# A minibinder at the surface of HPr

Target, the phosphocarrier protein HPr from Eubacteriales: MYTKKAKVVNPLGIHGRAASVFTHTASQFSSHVFVERADDSMKKANAKSVVFVLALCLAQNDEIILSADGPDEKEAVEALIECLKTLDQAE

Starting design, a 65-residue minibinder: SNLYLGSENMSIEELAEVVRMILRNLKKKVGPKEMAEIKRLIRDEVLEKQGDEAAAAVEKVVKAN

In silico complex, binder last:
Amino acid sequence: MYTKKAKVVNPLGIHGRAASVFTHTASQFSSHVFVERADDSMKKANAKSVVFVLALCLAQNDEIILSADGPDEKEAVEALIECLKTLDQAE
Amino acid sequence: SNLYLGSENMSIEELAEVVRMILRNLKKKVGPKEMAEIKRLIRDEVLEKQGDEAAAAVEKVVKAN
């Protein structure tokens, strides 16, 4: 299992198109991929599911924990960290 | 924390309540066009991953919100 902390920098948070891009990125990897709020470890979501990612209600400046377990676990987490940075750059 | 928001074994009622919470939370944050797109994303994923019965239950929630 590979785990990293990250921050949502996107001004609009993770919903709609941002959530779709995030889950699409996660879905490119074979590993099981998870996301959870750092301030609420009671909800750990399947990062490949737009429904469950939306359910986390992630807003700008929220801290999250990304984790993955599988053959490409490091690549999956690092790709999602990079994805979060580029969501801020998208209009 | 023991709550996993994954796809397995979540009851249809639990899934519908999750969808209701999402839509209620986003109603004040997004406009009508983005809300319609979010609803479409939810419907499509529920049908694909959860099946017809779940999709029917979620449709009732989507229409009510």

The site combined a strand edge (HPr Lys43 to Asn46), a hydrophobic helical patch (HPr Val50, Val51, Phe52, Leu54 and Ala55) and nearby loops. The binder paired its first strand with that edge and laid two helices over the patch.

All structures and changes in binding described here came from computation, not from measurement. Each mutant was built on, and compared with, the best design so far, called the working design.

## 1. p.Leu5Tyr

The p.Leu5Tyr mutation left predicted binding about the same. In the binder's strand, Leu5 had touched HPr Lys43, Ala45 and Phe52 and made backbone hydrogen bonds with HPr Lys44 and Asn46. Tyrosine kept only the Lys43 contact, and binder Leu3 lost its pairing too. Why these losses cost so little was unclear.

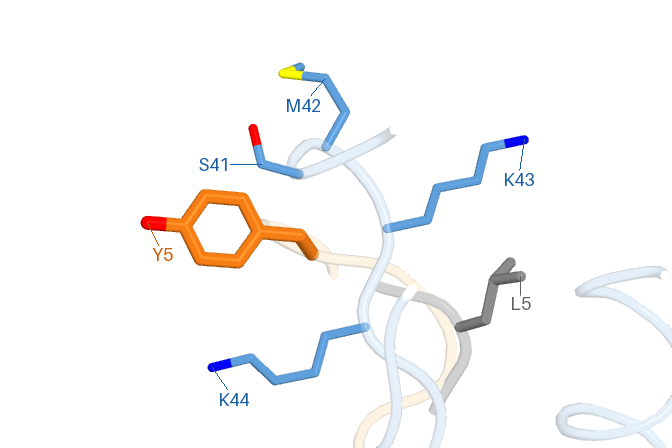
The p.Leu5Tyr mutation near HPr Met42, Lys43 and Lys44, with the old binder laid onto the new pose (old side chain gray, new orange, target blue). In every panel, a dashed line is a polar contact in that particular model; the discussion ignores those that don't recur across predictions.

## 2. p.Leu41Lys + p.Glu45Lys

With p.Leu41Lys + p.Glu45Lys, the binder was predicted to bind far more weakly and had no reliable placement. In its second helix, Leu41 had rested on HPr Gly16, while Glu45 hydrogen-bonded to HPr Ser49 and the backbone of Val50 and Val51. Lysine cannot accept those bonds as a carboxylate does, although either mutation could have contributed.

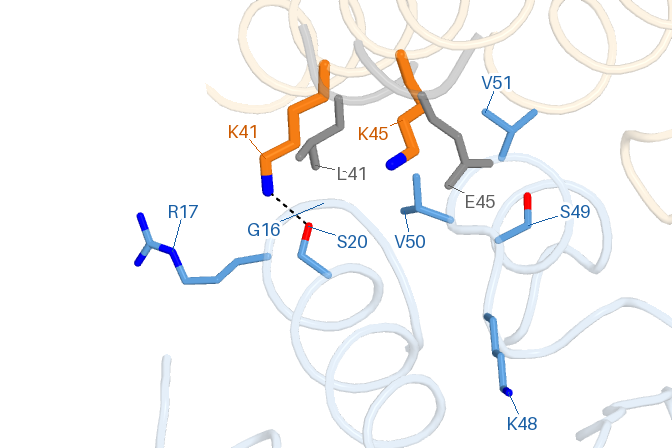
The p.Leu41Lys + p.Glu45Lys mutations near HPr Gly16, Ser49, Val50 and Val51.

## 3. p.Gly6Tyr + p.Ile22Arg

The p.Gly6Tyr + p.Ile22Arg mutant was also predicted to bind much more weakly. Ile22, in the binder's first helix, had covered HPr Val51, Leu54 and Ala55. Arginine reached HPr Cys57 and bonded to the Leu54 backbone, but left Val51 and Ala55. Binder loop position 6 remained marginal, and Leu3 came unpaired. A long, charged side chain probably suited the patch poorly, but its effect was not isolated.

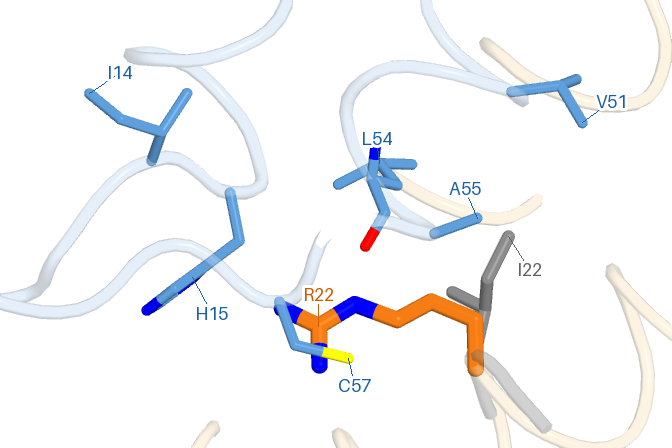
The p.Ile22Arg mutation near HPr Val51, Leu54, Ala55 and Cys57.

## 4. p.Leu3Arg

Predicted binding hardly moved with p.Leu3Arg. This binder strand position exchanged packing on HPr Lys43 for Met42, keeping its backbone bond to HPr Lys44 but not to Met42. Binder Tyr4 gained contact with HPr Lys44, perhaps compensating.

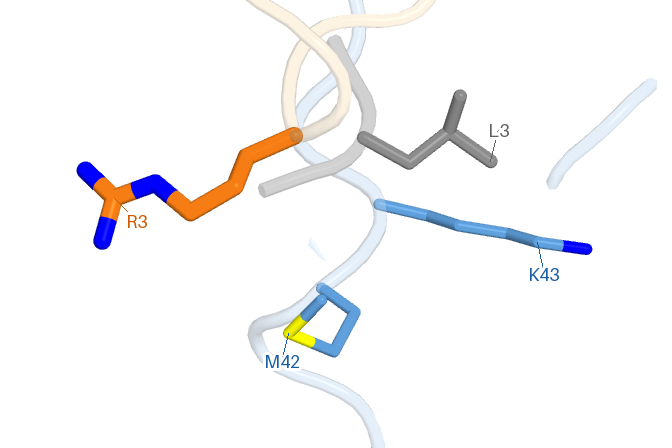
The p.Leu3Arg mutation beside HPr Met42 and Lys43.

## 5. p.Ile38Lys

The p.Ile38Lys mutant was predicted to bind far more weakly. Ile38, in the binder's second helix, had lain against HPr Gly16; with lysine, no dependable complex emerged. The charge may have disturbed close nonpolar packing at the interface or within the binder.

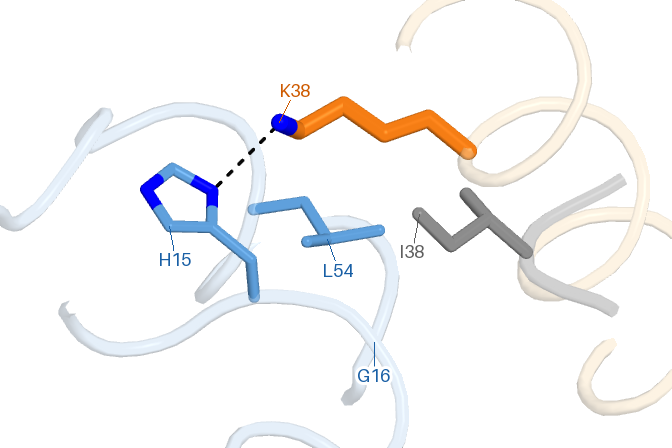
The p.Ile38Lys mutation near HPr His15, Gly16 and Leu54.

## 6. p.Asn25Lys

No appreciable change in binding was predicted for p.Asn25Lys. Both side chains reached from the binder's first helix to HPr Cys57, suggesting a contact with room for either polar residue.

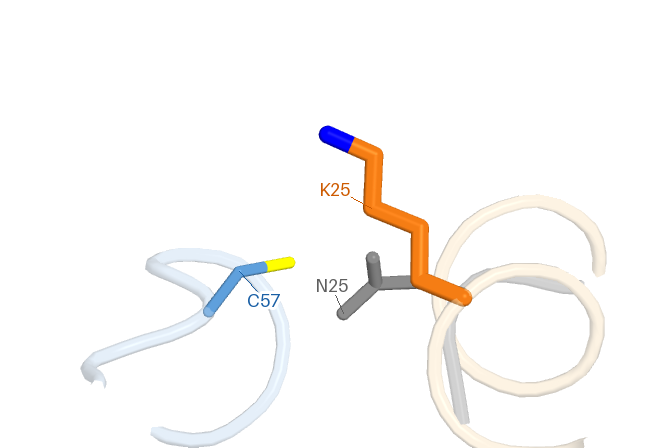
The p.Asn25Lys mutation beside HPr Cys57.

## 7. p.Leu3Ala

The p.Leu3Ala mutant was predicted to bind about as tightly as the working design. Alanine gave up leucine's pairing and packing, only grazing HPr Asn46, and binder Tyr4 and Leu5 lost contacts as well. Together with the arginine result, this suggested that leucine was dispensable here.

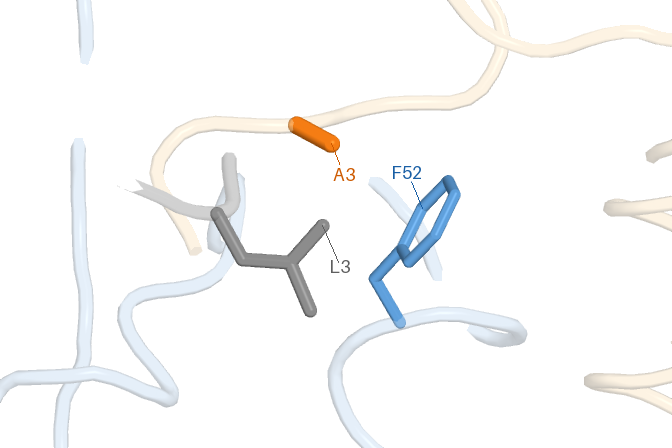
The p.Leu3Ala mutation and HPr Phe52, with the old binder laid onto the new pose.

## 8. p.Ser1Arg

Weaker binding was predicted for p.Ser1Arg. The binder's terminal serine had brushed HPr Met42, whereas arginine found no lasting partner. Binder Leu3 came unpaired and Tyr4 left HPr Phe34, but similar losses had been tolerated before, so they did not fully explain the decline.

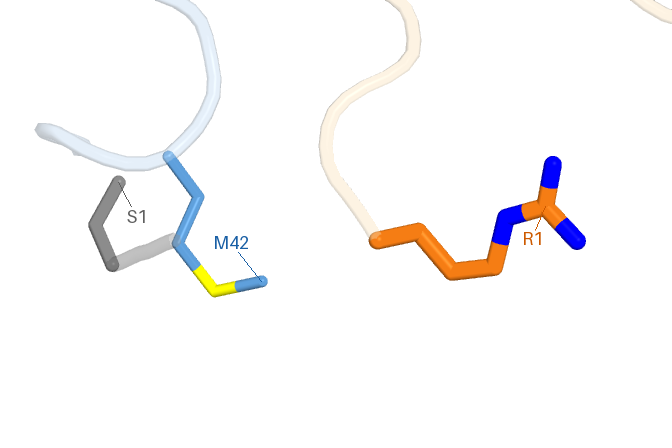
The p.Ser1Arg mutation and HPr Met42, with the old binder laid onto the new pose.

## 9. p.Leu15Lys + p.Glu34Pro

The p.Leu15Lys + p.Glu34Pro mutant was predicted to bind more weakly. Leu15, in the binder's first helix, had packed on HPr Phe52, and Glu34, in the second, had hydrogen-bonded to HPr His15. Neither replacement held a contact, and either loss could have mattered.

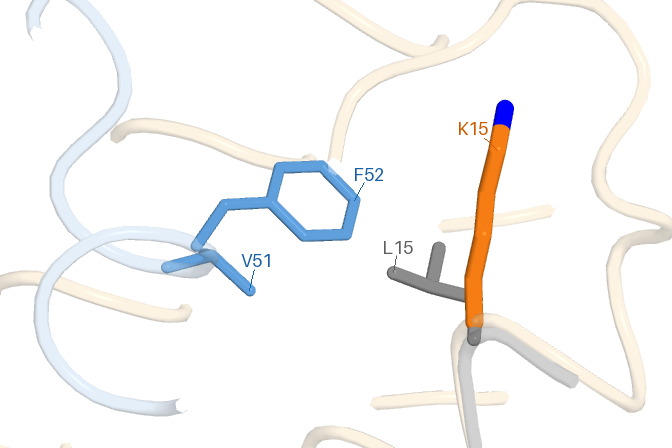
The p.Leu15Lys mutation near HPr Val51 and Phe52.

## 10. p.Ser7Tyr

With p.Ser7Tyr, the binder was predicted to bind more tightly. Serine in this binder loop had made no stable contact, but tyrosine settled against HPr Val51 and Phe52. Covering more hydrophobic surface apparently outweighed the loss of binder Lys49's bond to the HPr Lys48 backbone. This mutant became the working design.

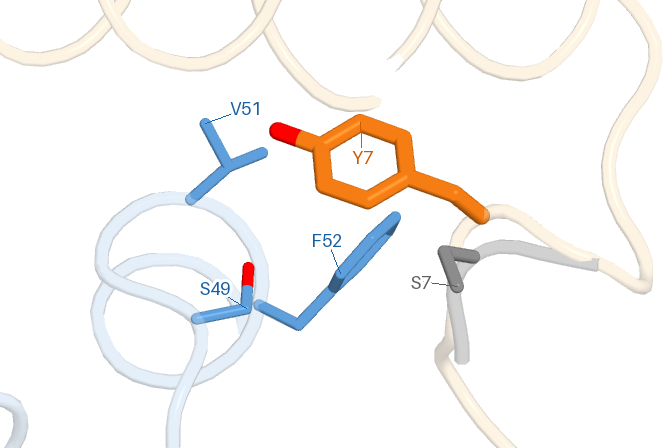
The p.Ser7Tyr mutation near HPr Ser49, Val51 and Phe52.

## 11. p.Ser1Val + p.Leu5Met

The p.Ser1Val + p.Leu5Met pair weakened predicted binding. Valine, like serine, only skimmed HPr Met42. Methionine preserved the strand pairing and the packing on HPr Ala45 and Phe52, while trading HPr Lys43 for Leu56. These modest shifts singled out neither mutation.

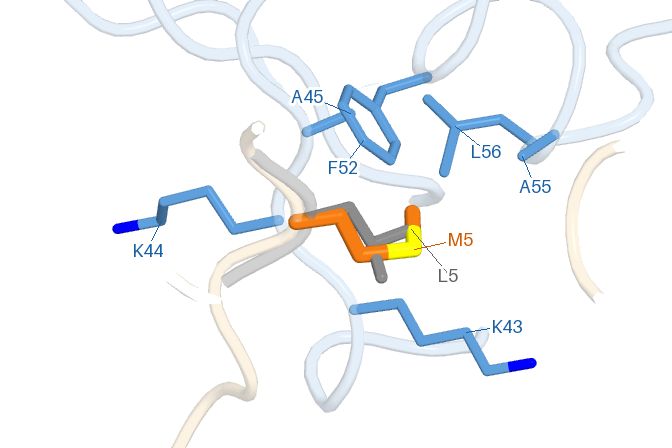
The p.Leu5Met mutation near HPr Lys43, Ala45, Phe52 and Leu56.

## 12. p.Ser1Tyr

The p.Ser1Tyr mutant was predicted to bind more weakly, even though tyrosine packed on HPr Met42, which serine had scarcely reached. The contacts offered no explanation, but every mutant with a larger residue at the binder's first position had fared worse.

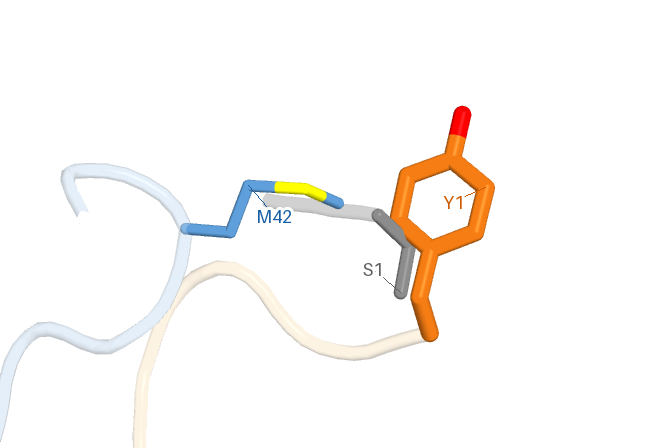
The p.Ser1Tyr mutation beside HPr Met42.

## 13. p.Leu15Lys

Alone, p.Leu15Lys was predicted to make binding far weaker. Position 15 again lost HPr Phe52. Binder Tyr4, Tyr7 and Leu41 also lost contact with HPr Asn46, Val51 and Val50, respectively, although binder Lys49 regained its bond. Leucine thus seemed to support a wider hydrophobic cluster that lysine could not sustain.

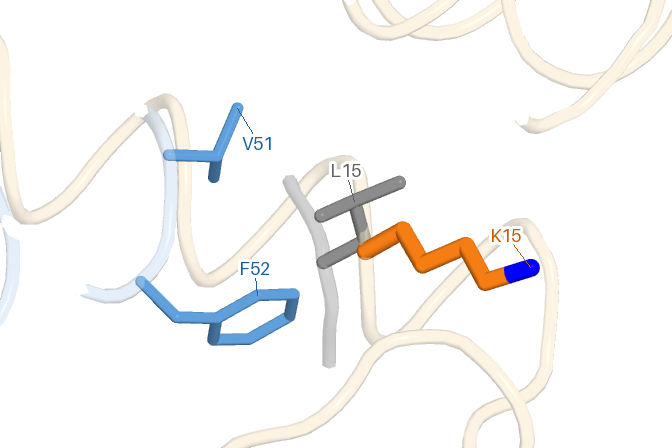
The single p.Leu15Lys mutation near HPr Val51 and Phe52.

## 14. p.Tyr7Phe + p.Glu45Pro

Much weaker binding was predicted for p.Tyr7Phe + p.Glu45Pro, and its position on HPr was uncertain. Phenylalanine retained the ring that had met HPr Val51 and Phe52. Proline removed the carboxylate bonded to HPr Ser49, Val50 and Val51 and could distort the binder's helix, making it the likelier, though unproven, cause.

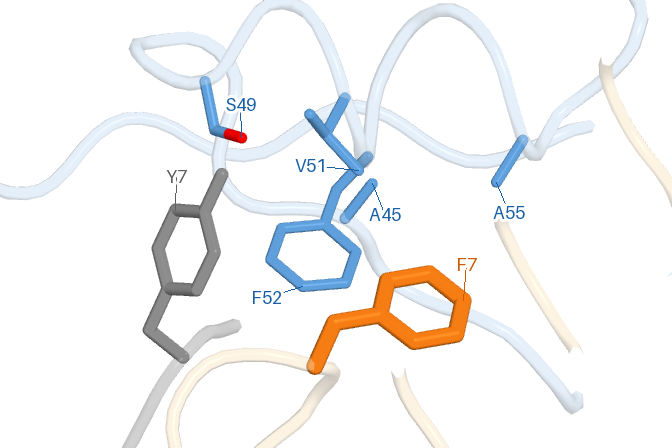
The p.Tyr7Phe mutation near HPr Val51 and Phe52, with the mutant laid onto the earlier design's pose.

## 15. p.Gly6Asp + p.Ile22Thr

The p.Gly6Asp + p.Ile22Thr mutant was predicted to bind more tightly. Where glycine had grazed HPr Phe52, aspartate hydrogen-bonded to HPr Asn46. The smaller threonine kept HPr Leu54 and Ala55 but released Val51.

Nearby, binder Leu26 gained HPr Leu54 and Cys57, and binder Tyr4 gained HPr Lys44. Binder Met21, Glu34 and Ile38 lost HPr Ala55, His15 and Gly16, respectively. The new bond, the repacking or both may have helped, and both mutations entered the working design.

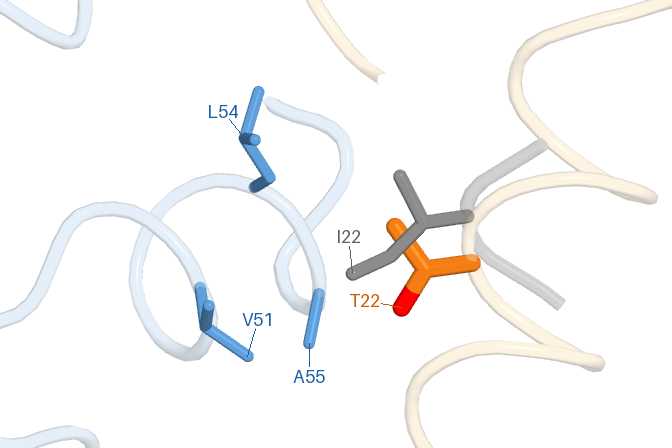
The p.Ile22Thr mutation near HPr Val51, Leu54 and Ala55.

## 16. p.Asn25Lys

On this background, p.Asn25Lys again left predicted binding essentially unchanged. Lysine kept the contact with HPr Cys57 but approached the like charge of HPr Lys43, which binder Leu5 no longer touched. Any repulsion was apparently minor.

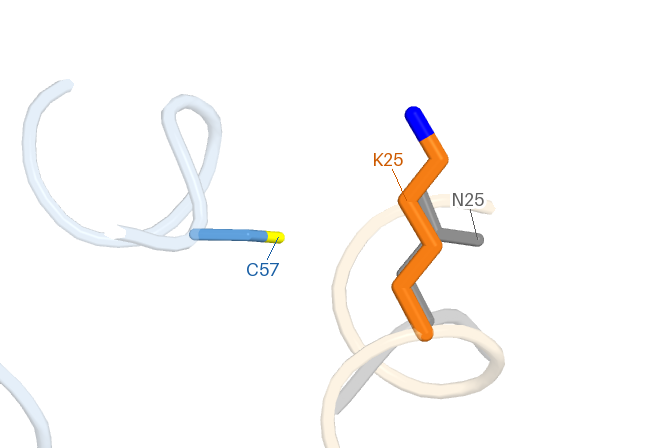
The p.Asn25Lys mutation in the updated working design, beside HPr Cys57.

## 17. p.Val18Trp + p.Val46Met

The p.Val18Trp + p.Val46Met mutant was predicted to bind more weakly. Val18, in the binder's first helix, had packed on HPr Phe52, whereas tryptophan met HPr Lys43 instead. Position 46, in the second helix, stayed at the fringe of HPr Val51, and binder Lys49 recovered its bond to HPr Lys48. The indole may have been too bulky, but it was not tested alone.

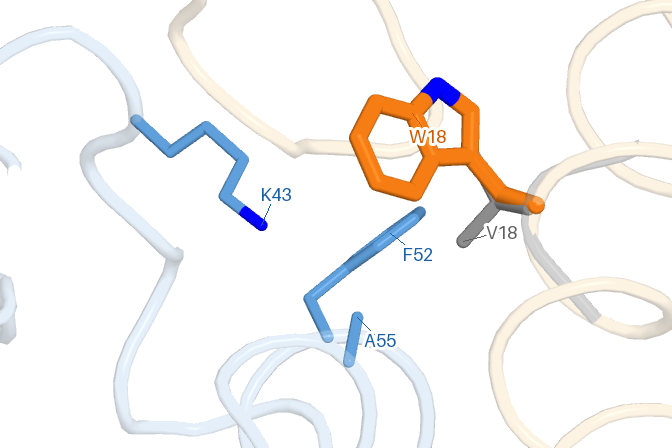
The p.Val18Trp mutation near HPr Lys43, Phe52 and Ala55.

## The final design and what HPr favored

The best design carried p.Gly6Asp + p.Ser7Tyr + p.Ile22Thr. It was predicted to bind far more tightly than the starting design, with a confidently modelled interface.

Final sequence: SNLYLDYENMSIEELAEVVRMTLRNLKKKVGPKEMAEIKRLIRDEVLEKQGDEAAAAVEKVVKAN

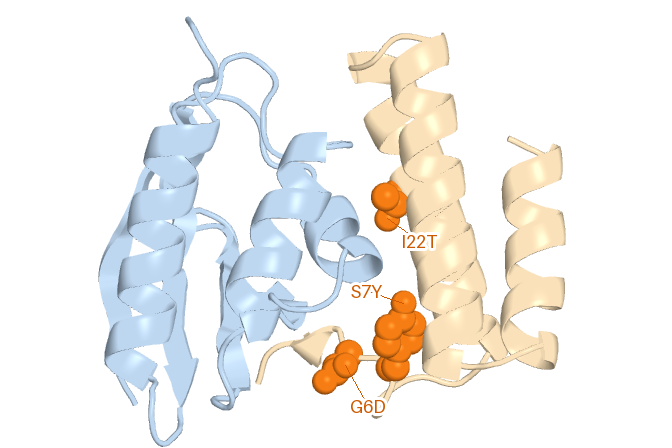
The final complex, with HPr pale blue, the binder pale orange and side chains differing from the start as orange spheres.

The predictions favored hydrophobic cover for HPr Phe52, supplied by binder Leu5, Met10, Leu15, Val18 and the added aromatic ring of Tyr7. Around HPr Gly16, Val50, Val51 and Leu54, they favored the aliphatic side chains of binder Leu26, Ile38, Leu41 and Ile42. Binder Glu45 offered a hydrogen-bond acceptor to HPr Ser49 and the adjoining backbone, and both mutants lacking it did very poorly.

Binder residues 3 to 5 paired with the HPr strand, although positions 3 and 5 tolerated some change. Aspartate at position 6, facing HPr Asn46, and compact threonine at 22, facing HPr Leu54 and Ala55, were favored as a pair. Position 25 accepted asparagine or lysine.

The clearest changes to avoid were lysine at binder position 15 or 38 and bulky residues at position 1. Lysine at 41, arginine at 22, tyrosine at 6, tryptophan at 18 and proline at 34 or 45 were also suspect, though each was tested only alongside another mutation.